User: The target is a fimbrial protein from Enterobacterales.

Target sequence: MKSITILIAFVTSMILYSSGQYVYAGSANIKLSGSLVSEPCILGDGQNGKDITVDFGTIPAKNFYSIYSNRTWTQNFKIVLLDCDLTLGNLVKITFNGTEDAEQPGLLAITSVDGVQHIALGIESEAGIELPVNQETSAYTLKTGTTELNFMAYVQASEYGIKNKAIGFGNFNAVATFSLEYP

Starting nanobody, numbered sequentially: QVQLQESGGGLVQAGGSLRLSCTTSGLTSRIYLVSWFRQAPGEEREFVGAINRPLGLTDYADSVKGRFTISRDNAKNTFYLQMNSLKTEDTAVYYCAALTRPTGSRNVDYDYWGQGTQVTVSS

This is the structural model for those sequences.
């Protein structure tokens, strides 16, 4: 009789713990990802719901204070579309959604726990055309089957940051999503 | 994929002024920086000044500071070299050159070059 009471108490405790964990358990691996609307393609490269990471490594802060290097070298990234069915259309447009930098219109704002300021992320097409955040690109042509959309990213200092030598040191990051539109 | 063409050269008296143009065409969105160089007969090519495209920041050789000004007109894809208080030592062929990437230095191999325009300063 006492053993049954102890068992009920343990089961009740497990239910309370399970309820708490199950309510909040969806946060650990949910990251920024592309958004999808109506599509003739599927998002490829096993990247459904996965982040696209661009790593600039270590950048000497003094590089930003020169007119010859106030922007980093570009880093490539891509969006891969699979199983494209061109009977639904052969064009796609992209919008990179995120917080626009207050100093540098069209660039993606950074965040930094170390107080890095006055830098932002720019996005370019493969041809080097600036792609402002929250603005739809020109159309890209789809291929039957697999289509790769190639882009470049860079880090740029603002005029204020350069003039006042105010960029600082430490880690920074930025987050964006993308949306695909099929005209 | 970028083409550069200088214009505006000619003969001018010492103390005079002249404006050179560097007209760009092709994949001009890839231009990061434009520099002006000059070369007198029998001498090495000399840096004159530079402007970067993103912010319009400039750099000048000591020999031209305060006399020369570089500017741009994005709508016309054109870069300007305004030369004031000209001296006979400024006589040279002037070139514009473009970089499509950040380099950290003005002393690099430029990706694209113009054909040059002659500037002659008479005394």
């Amino acid at each position: 009789m006492k053993s049954i009471t102890i068992l009920i108490a343990f089961v009740t405790s497990m239910i309370l713990y399970s309820s708490g964990q199950y309510v909040y358990a969806g946060s650990a691996n949910i990251k920024l990802s592309g958004s999808l609307v109506s599509e003739p393609c599927i998002l490829g490269d096993g990247q459904n719901g996965k982040d696209i990471t661009v790593d600039f490594g270590t950048i000497p802060a003094k590089n930003f204070y020169s007119i010859y290097s106030n922007r980093t070298w570009t880093q490539n990234f891509k969006i891969v579309l699979l199983d494209c069915d061109l009977t639904l259309g052969n064009l796609v447009k992209i919008t990179f959604n995120g917080t626009e930098d207050a100093e540098q219109p069209g660039l993606l704002a950074i965040t930094s726990v170390d107080g890095v300021q006055h830098i932002a992320l720019g996005i370019e097409s493969e041809a080097g055309i600036e792609l402002p955040v929250n603005q739809e690109t020109s159309a890209y042509t789809l291929k039957t089957g697999t289509t790769e959309l190639n882009f470049m990213a860079y880090v740029q200092a603002s005029e204020y940051g350069i003039k006042n030598k105010a960029i600082g040191f430490g880690n920074f990051n930025a987050v964006a999503t993308f949306s695909l539109e099929y005209p | 994929q970028v083409q550069l063409q200088e214009s505006g050269g000619g003969l001018v008296q010492a103390g005079g002024s002249l404006r050179l143009s560097c007209t760009t065409s092709g994949l001009t969105s890839r231009i990061y920086l434009v520099s002006w160089f000059r070369q007198a007969p029998g001498e090495e090519r000399e840096f004159v000044g530079a402007i970067n495209r993103p912010l319009g920041l400039t750099d000048y050789a000591d020999s031209v500071k305060g006399r020369f000004t570089i500017s741009r007109d994005n709508a016309k894809n054109t870069f300007y070299l305004q030369m004031n208080s000209l001296k006979t030592e400024d006589t040279a062929v002037y070139y514009c050159a473009a970089l499509t990437r950040p380099t950290g230095s003005r002393n690099v191999d430029y990706d694209y070059w113009g054909q040059g325009t002659q500037v002659t300063v008479s005394s």

Advisor: Every structure and binding outcome here is computed, not measured.

User: The binder's Ala50, in CDR2, packs on target Tyr68. Does Ala50Lys improve binding?

Advisor: No, predicted binding is far worse, and no reliable complex emerges. A long, charged lysine probably cannot fit where a methyl group meets the ring.

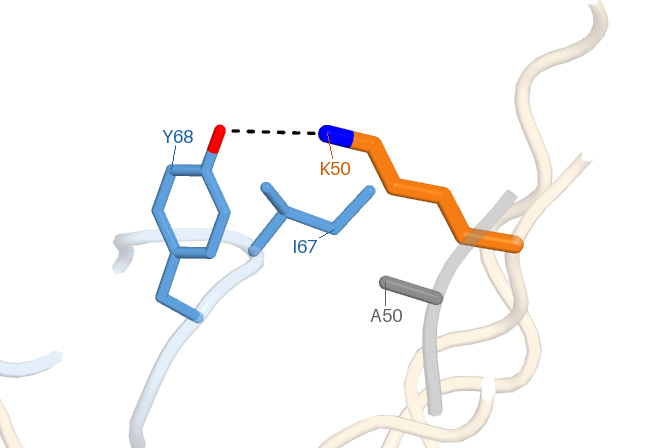
Ala50Lys near target Ile67 and Tyr68, with the old side chain gray, the new one orange and target residues blue. Throughout, dashed lines are the polar contacts of just the one model drawn; the text counts only contacts that most of the models share.

User: How does binding shift with Arg30Trp, Asn52Met and Ser105Met? Arg30 rests on target Ala127, Asn52 hydrogen-bonds to target Asn70 and the Ile67 backbone, and Ser105 grazes target Tyr68.

Advisor: It shifts sharply downward in the prediction, leaving no trustworthy pose. Methionine cannot replace Asn52's hydrogen bonds, though any of the three substitutions could be responsible.

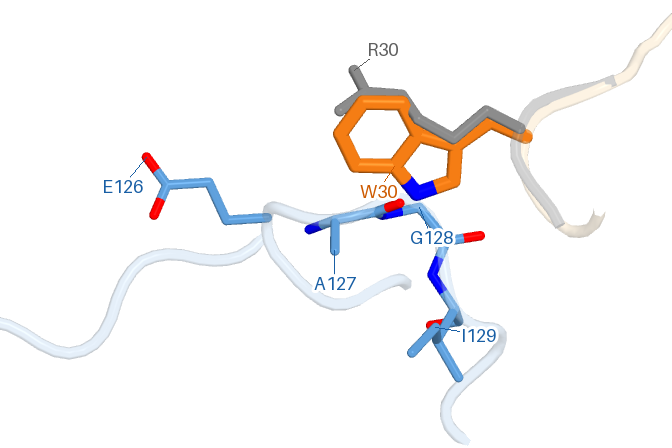
Arg30Trp overlaid on the parent's pose, near target Ala127.

User: Gly104, in CDR3, shares a backbone hydrogen bond with target Tyr68. Is Gly104Leu favourable or unfavourable?

Advisor: Favourable, as modelled, so this becomes the parent sequence. Leucine loses that bond and only brushes target Asn63 and Ser69. The binder's Thr103 now packs on Tyr68, while its Leu33 leaves target Ile67. These contacts don't clearly explain the gain.

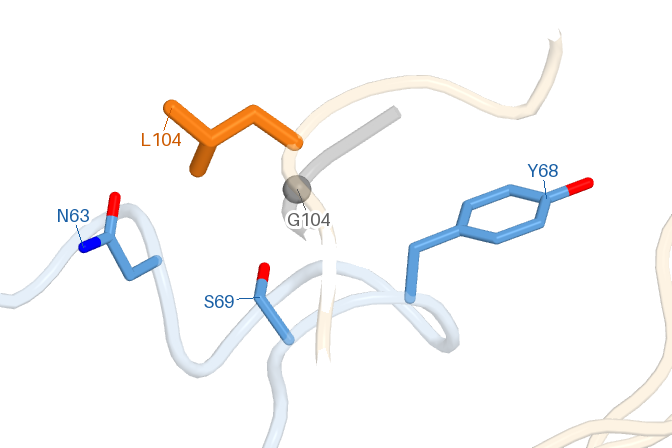
Gly104Leu beside target Asn63, Tyr68 and Ser69.

User: Ser29, in CDR1, hydrogen-bonds to the target's Ala127 backbone and touches its Ile129. Ser29Phe: gain, loss or wash?

Advisor: A predicted loss, so the parent stays. The ring lies against target Gly128 and Ile129, and binder Leu33 and Leu55 pick up target Ile67 and Glu159, respectively. Here the extra packing may not repay the lost hydrogen bond.

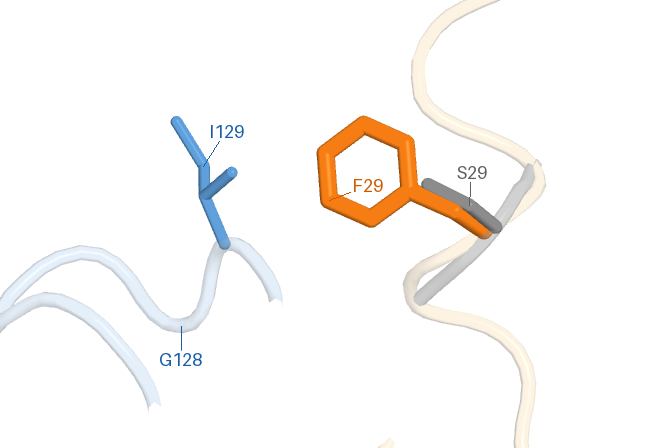
Ser29Phe near target Gly128 and Ile129, with the old binder overlaid on the new pose.

User: What's the verdict on Ala50Phe, replacing the methyl against target Tyr68?

Advisor: Much weaker predicted binding, with no credible complex. An aromatic ring fares as badly as lysine, suggesting that size is the obstacle.

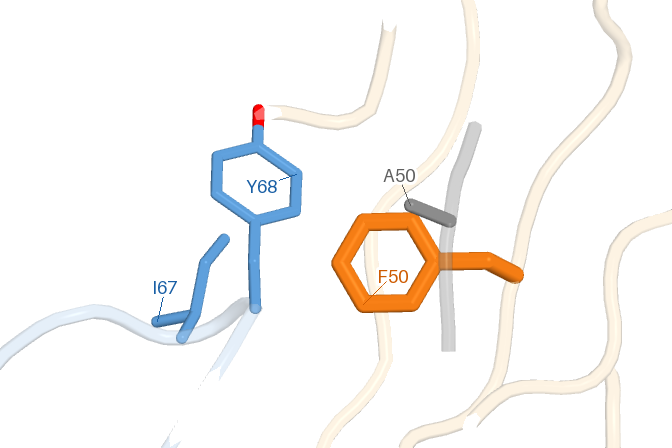
Ala50Phe beside target Ile67 and Tyr68.

User: Do Tyr32Gln, Asp59Asn and Arg101Gln help? On the target, Tyr32 packs on Tyr68 and Arg71 and hydrogen-bonds to Asn70 and the Ile67 and Asn70 backbones. Asp59 contacts Ile67 and Tyr68, hydrogen-bonding to the latter, and Arg101 lies on Trp73.

Advisor: No, the design is predicted to bind far worse and has no dependable pose. Losing Tyr32's ring or Asp59's charge could matter, but the effects can't be separated.

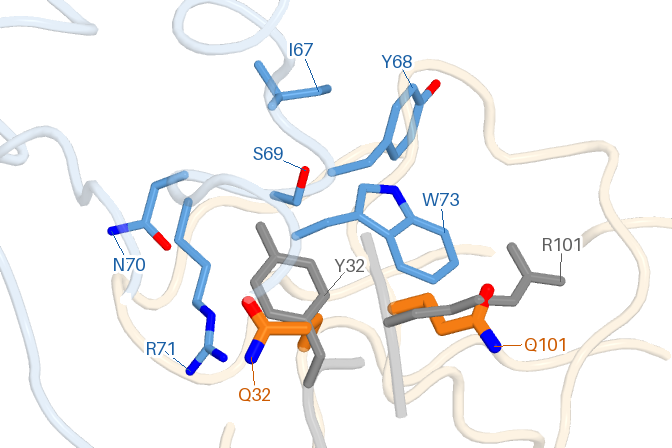
Tyr32Gln and Arg101Gln near target Tyr68, Arg71 and Trp73.

User: How does binding move if Ser29Phe comes with Leu57Gly? Ser29 meets target Ala127 and Ile129, and Leu57, in CDR2, packs on target Ile67 and Glu159.

Advisor: Predicted binding hardly moves, and the parent is kept. Phe29 again covers Gly128 and Ile129, while Gly57 scarcely reaches Ile67. Since Ser29Phe alone is worse, Leu57Gly appears to compensate, perhaps by letting CDR2 settle differently.

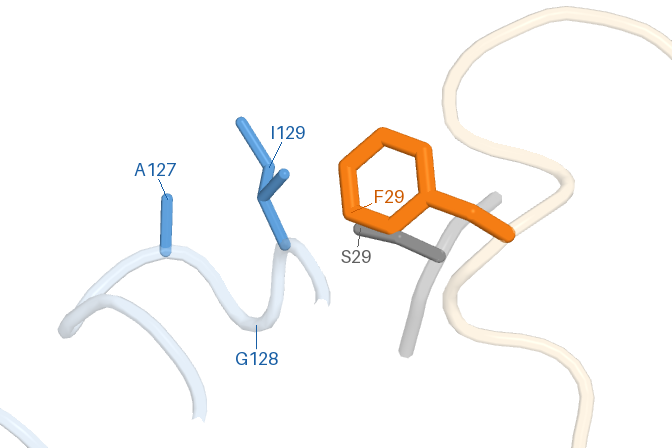
Ser29Phe beside target Ala127, Gly128 and Ile129.

User: Is Tyr32Arg favourable? The tyrosine ties together target Ile67, Tyr68, Asn70 and Arg71.

Advisor: It is predicted to be strongly unfavourable, with no convincing pose. Like glutamine, arginine lacks the ring that probably positions those hydrogen bonds, and it also brings positive charge near Arg71.

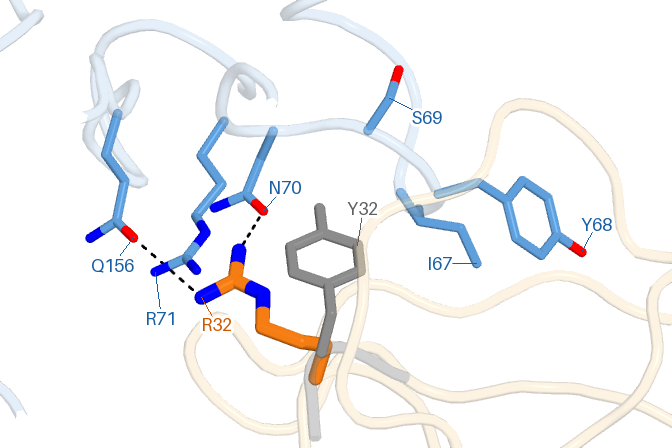
Tyr32Arg among target Ile67, Tyr68, Asn70 and Arg71.

User: Asp59, in CDR2, sits against target Ile67 and hydrogen-bonds to target Tyr68. Is Asp59Arg a gain, a loss or a wash?

Advisor: A large computed loss, without a reliable complex. A short carboxylate is well suited to accepting a bond from a tyrosine hydroxyl, whereas arginine is a long donor and probably cannot stand in.

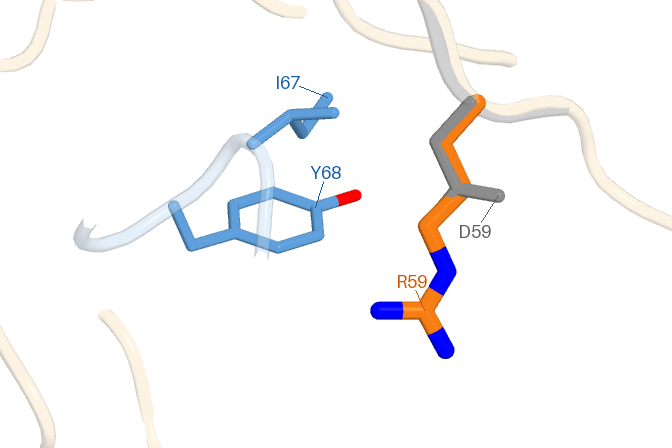
Asp59Arg overlaid on the parent's pose, near target Ile67 and Tyr68.

User: What's the verdict on Leu33Ile, Asp59Leu and Arg106Phe? All three original residues pack on target Tyr68, and Asp59 also hydrogen-bonds to it.

Advisor: Far weaker binding is expected, and the pose is too uncertain to read. The design removes that hydrogen bond and reshapes the ring's surroundings, and either could be the cause.

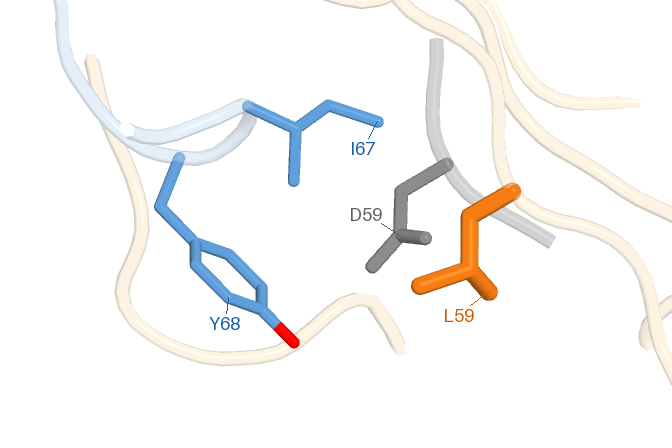
Asp59Leu beside target Ile67 and Tyr68.

User: Do Thr58Met, Asp59Gly and Pro102Ser strengthen binding? Thr58 grazes target Ile67, and Asp59 holds target Ile67 and Tyr68. Pro102, in CDR3, packs on target Arg71 and Trp73, with a backbone hydrogen bond to the latter.

Advisor: No, modelled binding drops steeply, with no trustworthy complex. Asp59's carboxylate is gone again, and serine may loosen a loop that proline stiffens, but neither can be singled out.

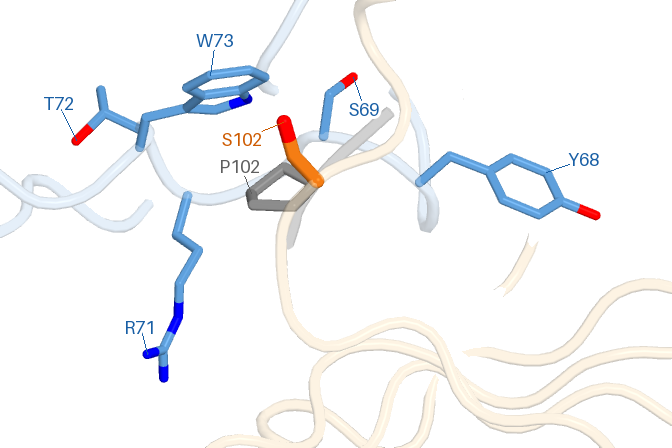
Pro102Ser overlaid on the parent's pose, near target Arg71 and Trp73.

User: Which way does binding go with Pro102Arg and Leu104Thr? Pro102 rests on target Arg71 and Trp73, and Leu104 skims target Asn63 and Ser69.

Advisor: Far down in the prediction, and no credible pose remains. As with serine, losing proline's compact ring may hurt, and arginine could repel Arg71. Leu104Thr may contribute too.

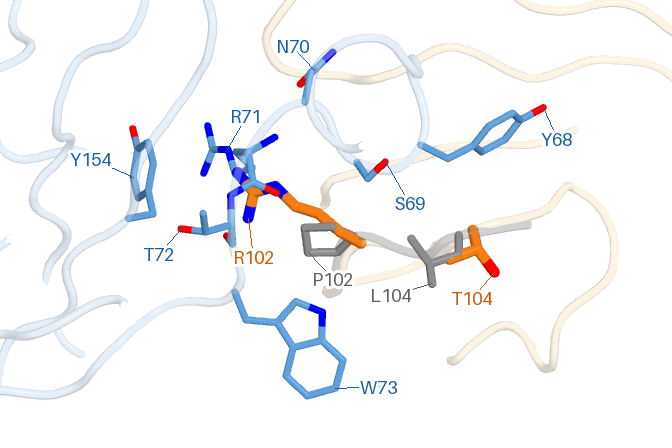
Pro102Arg and Leu104Thr overlaid on the parent's pose, near target Tyr68, Arg71 and Trp73.

User: Are Arg30Ser and Tyr32Arg favourable together? Arg30 now hydrogen-bonds to the target's Glu126 and Ala127 backbones, and Tyr32 grips its Ile67, Tyr68, Asn70 and Arg71.

Advisor: They are modelled as very unfavourable, with no dependable pose. Tyr32Arg does this alone, so we learn only that Arg30Ser doesn't rescue it.

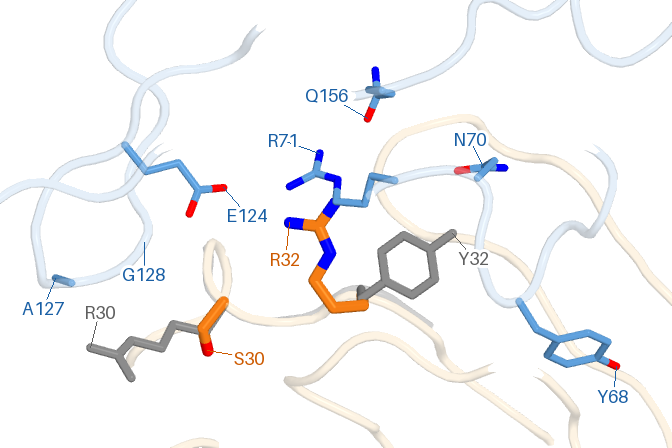
Tyr32Arg and Arg30Ser overlaid on the parent's pose, near target Tyr68, Arg71 and Ala127.

User: Ser29Phe, Leu55Ile and Leu57Gly: gain, loss or wash? On the target, Ser29 meets Ala127 and Ile129, Leu57 packs on Ile67 and Glu159, and Leu55 lightly touches Asn70, Gln156, Ala157, Glu159 and Ile162.

Advisor: A predicted gain, and all three enter the parent sequence. Phe29 covers Gly128 and Ile129, Gly57 makes only faint contact, and Ile55 packs on Glu159. The other two together are neutral, so Leu55Ile makes the difference in this background, perhaps because its branched shape seats better. That is despite binder Arg30 losing its packing on Ala127, and Tyr32 and Pro102 losing backbone bonds to target Ile67 and Trp73, respectively.

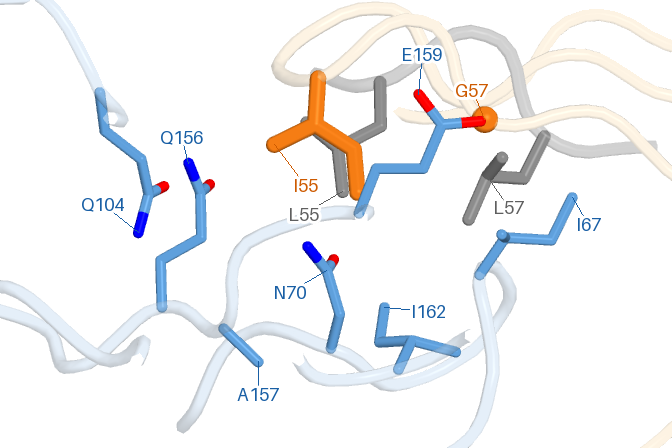
Leu55Ile and Leu57Gly near target Ile67, Glu159 and Ile162.

User: What's the verdict on Pro54Ser with Arg101Leu? Pro54, in CDR2, just brushes target Arg71 and Gln156, and Arg101 now has no consistent target contact.

Advisor: Stronger predicted binding, so both join the parent sequence. Ser54 hydrogen-bonds to Gln156, and Leu101 packs on target Trp73. Binder Tyr32 and Leu33 also regain their contacts with target Ile67. A hydroxyl suits an amide and leucine suits an indole, so either substitution or both may help.

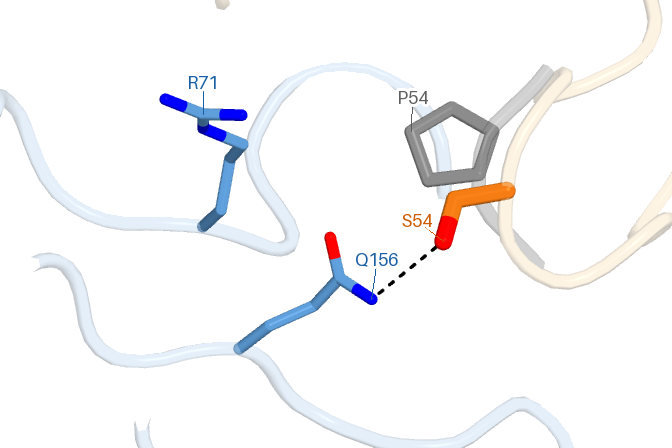
Pro54Ser beside target Arg71 and Gln156.

User: Do Phe29Asp, Ser54Ile and Ile55Leu improve binding? On the target, Phe29 covers Gly128 and Ile129, Ser54 bonds to Gln156, and Ile55 packs on Ser158 and Glu159.

Advisor: No, predicted binding is much worse, and the binder shifts. Asp29 makes no lasting contact, Ile54 moves onto target Glu159, Ile162 and Lys163, and Leu55 onto target Tyr65 and Ile162. Binder Tyr32 trades several usual contacts, including Arg71, for others along the same target loop. The new packing apparently cannot replace the original fit, though no single substitution can be blamed.

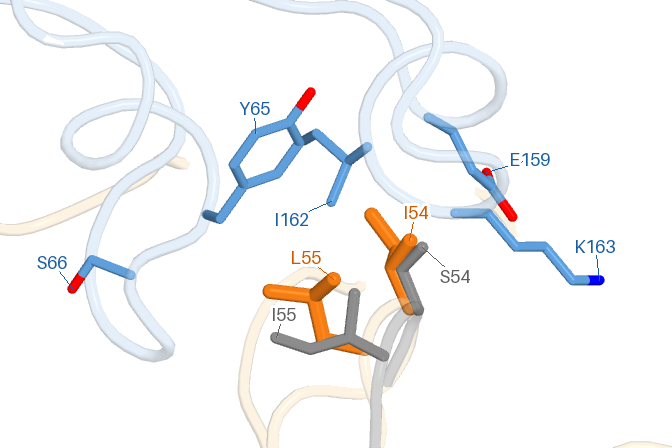
Ile55Leu and Ser54Ile near target Tyr65, Glu159 and Ile162, with the old binder overlaid on the new pose.

User: Thr58, in CDR2, only grazes target Ile67. How does binding shift with Thr58Glu?

Advisor: It stays about level in the prediction, so the parent is unchanged. Glu58 merely skims target Ile67 and Glu159, probably too loosely for its charge to matter.

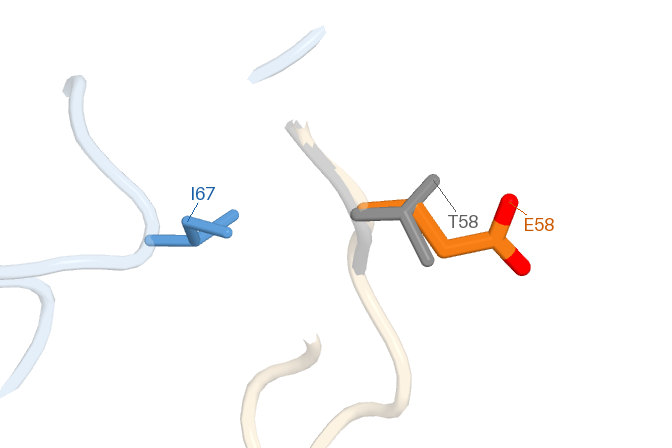
Thr58Glu beside target Ile67.

User: Which design is best overall, and what does this target want?

Advisor: The best carries Ser29Phe, Pro54Ser, Leu55Ile, Leu57Gly, Arg101Leu and Gly104Leu. Its interface is confidently modelled, and it is predicted to bind far better than the starting nanobody.

Final sequence: QVQLQESGGGLVQAGGSLRLSCTTSGLTFRIYLVSWFRQAPGEEREFVGAINRSIGGTDYADSVKGRFTISRDNAKNTFYLQMNSLKTEDTAVYYCAALTLPTLSRNVDYDYWGQGTQVTVSS

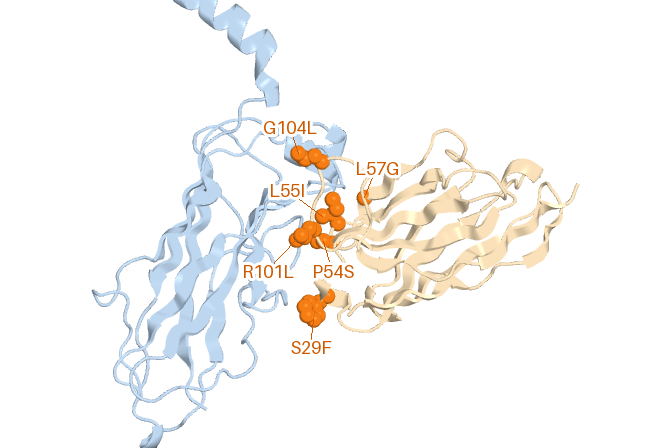
The final complex, with the target pale blue, the binder pale orange and side chains that differ from the start as orange spheres.

The predictions favour preserving the grip on the target loop from Ile67 to Trp73, especially Tyr68. On the binder, that means an aromatic, hydrogen-bonding Tyr32, a small Ala50 and a short, acidic Asp59. Leu33, Asn52, Pro102 and Arg106 also contact this loop and seem worth keeping, though they change only in combinations. Thr103 adds a backbone bond to Tyr68.

The predicted gains lie around that core: leucine at binder position 104, isoleucine at 55 against target Glu159, and the pairing of Ser54 with Leu101, facing target Gln156 and Trp73. Phe29 is favoured only alongside Gly57 and Ile55. The predictions argue against bulk at position 50, losing the ring at 32 or the carboxylate at 59, and probably against positive charge beside the target's Arg71.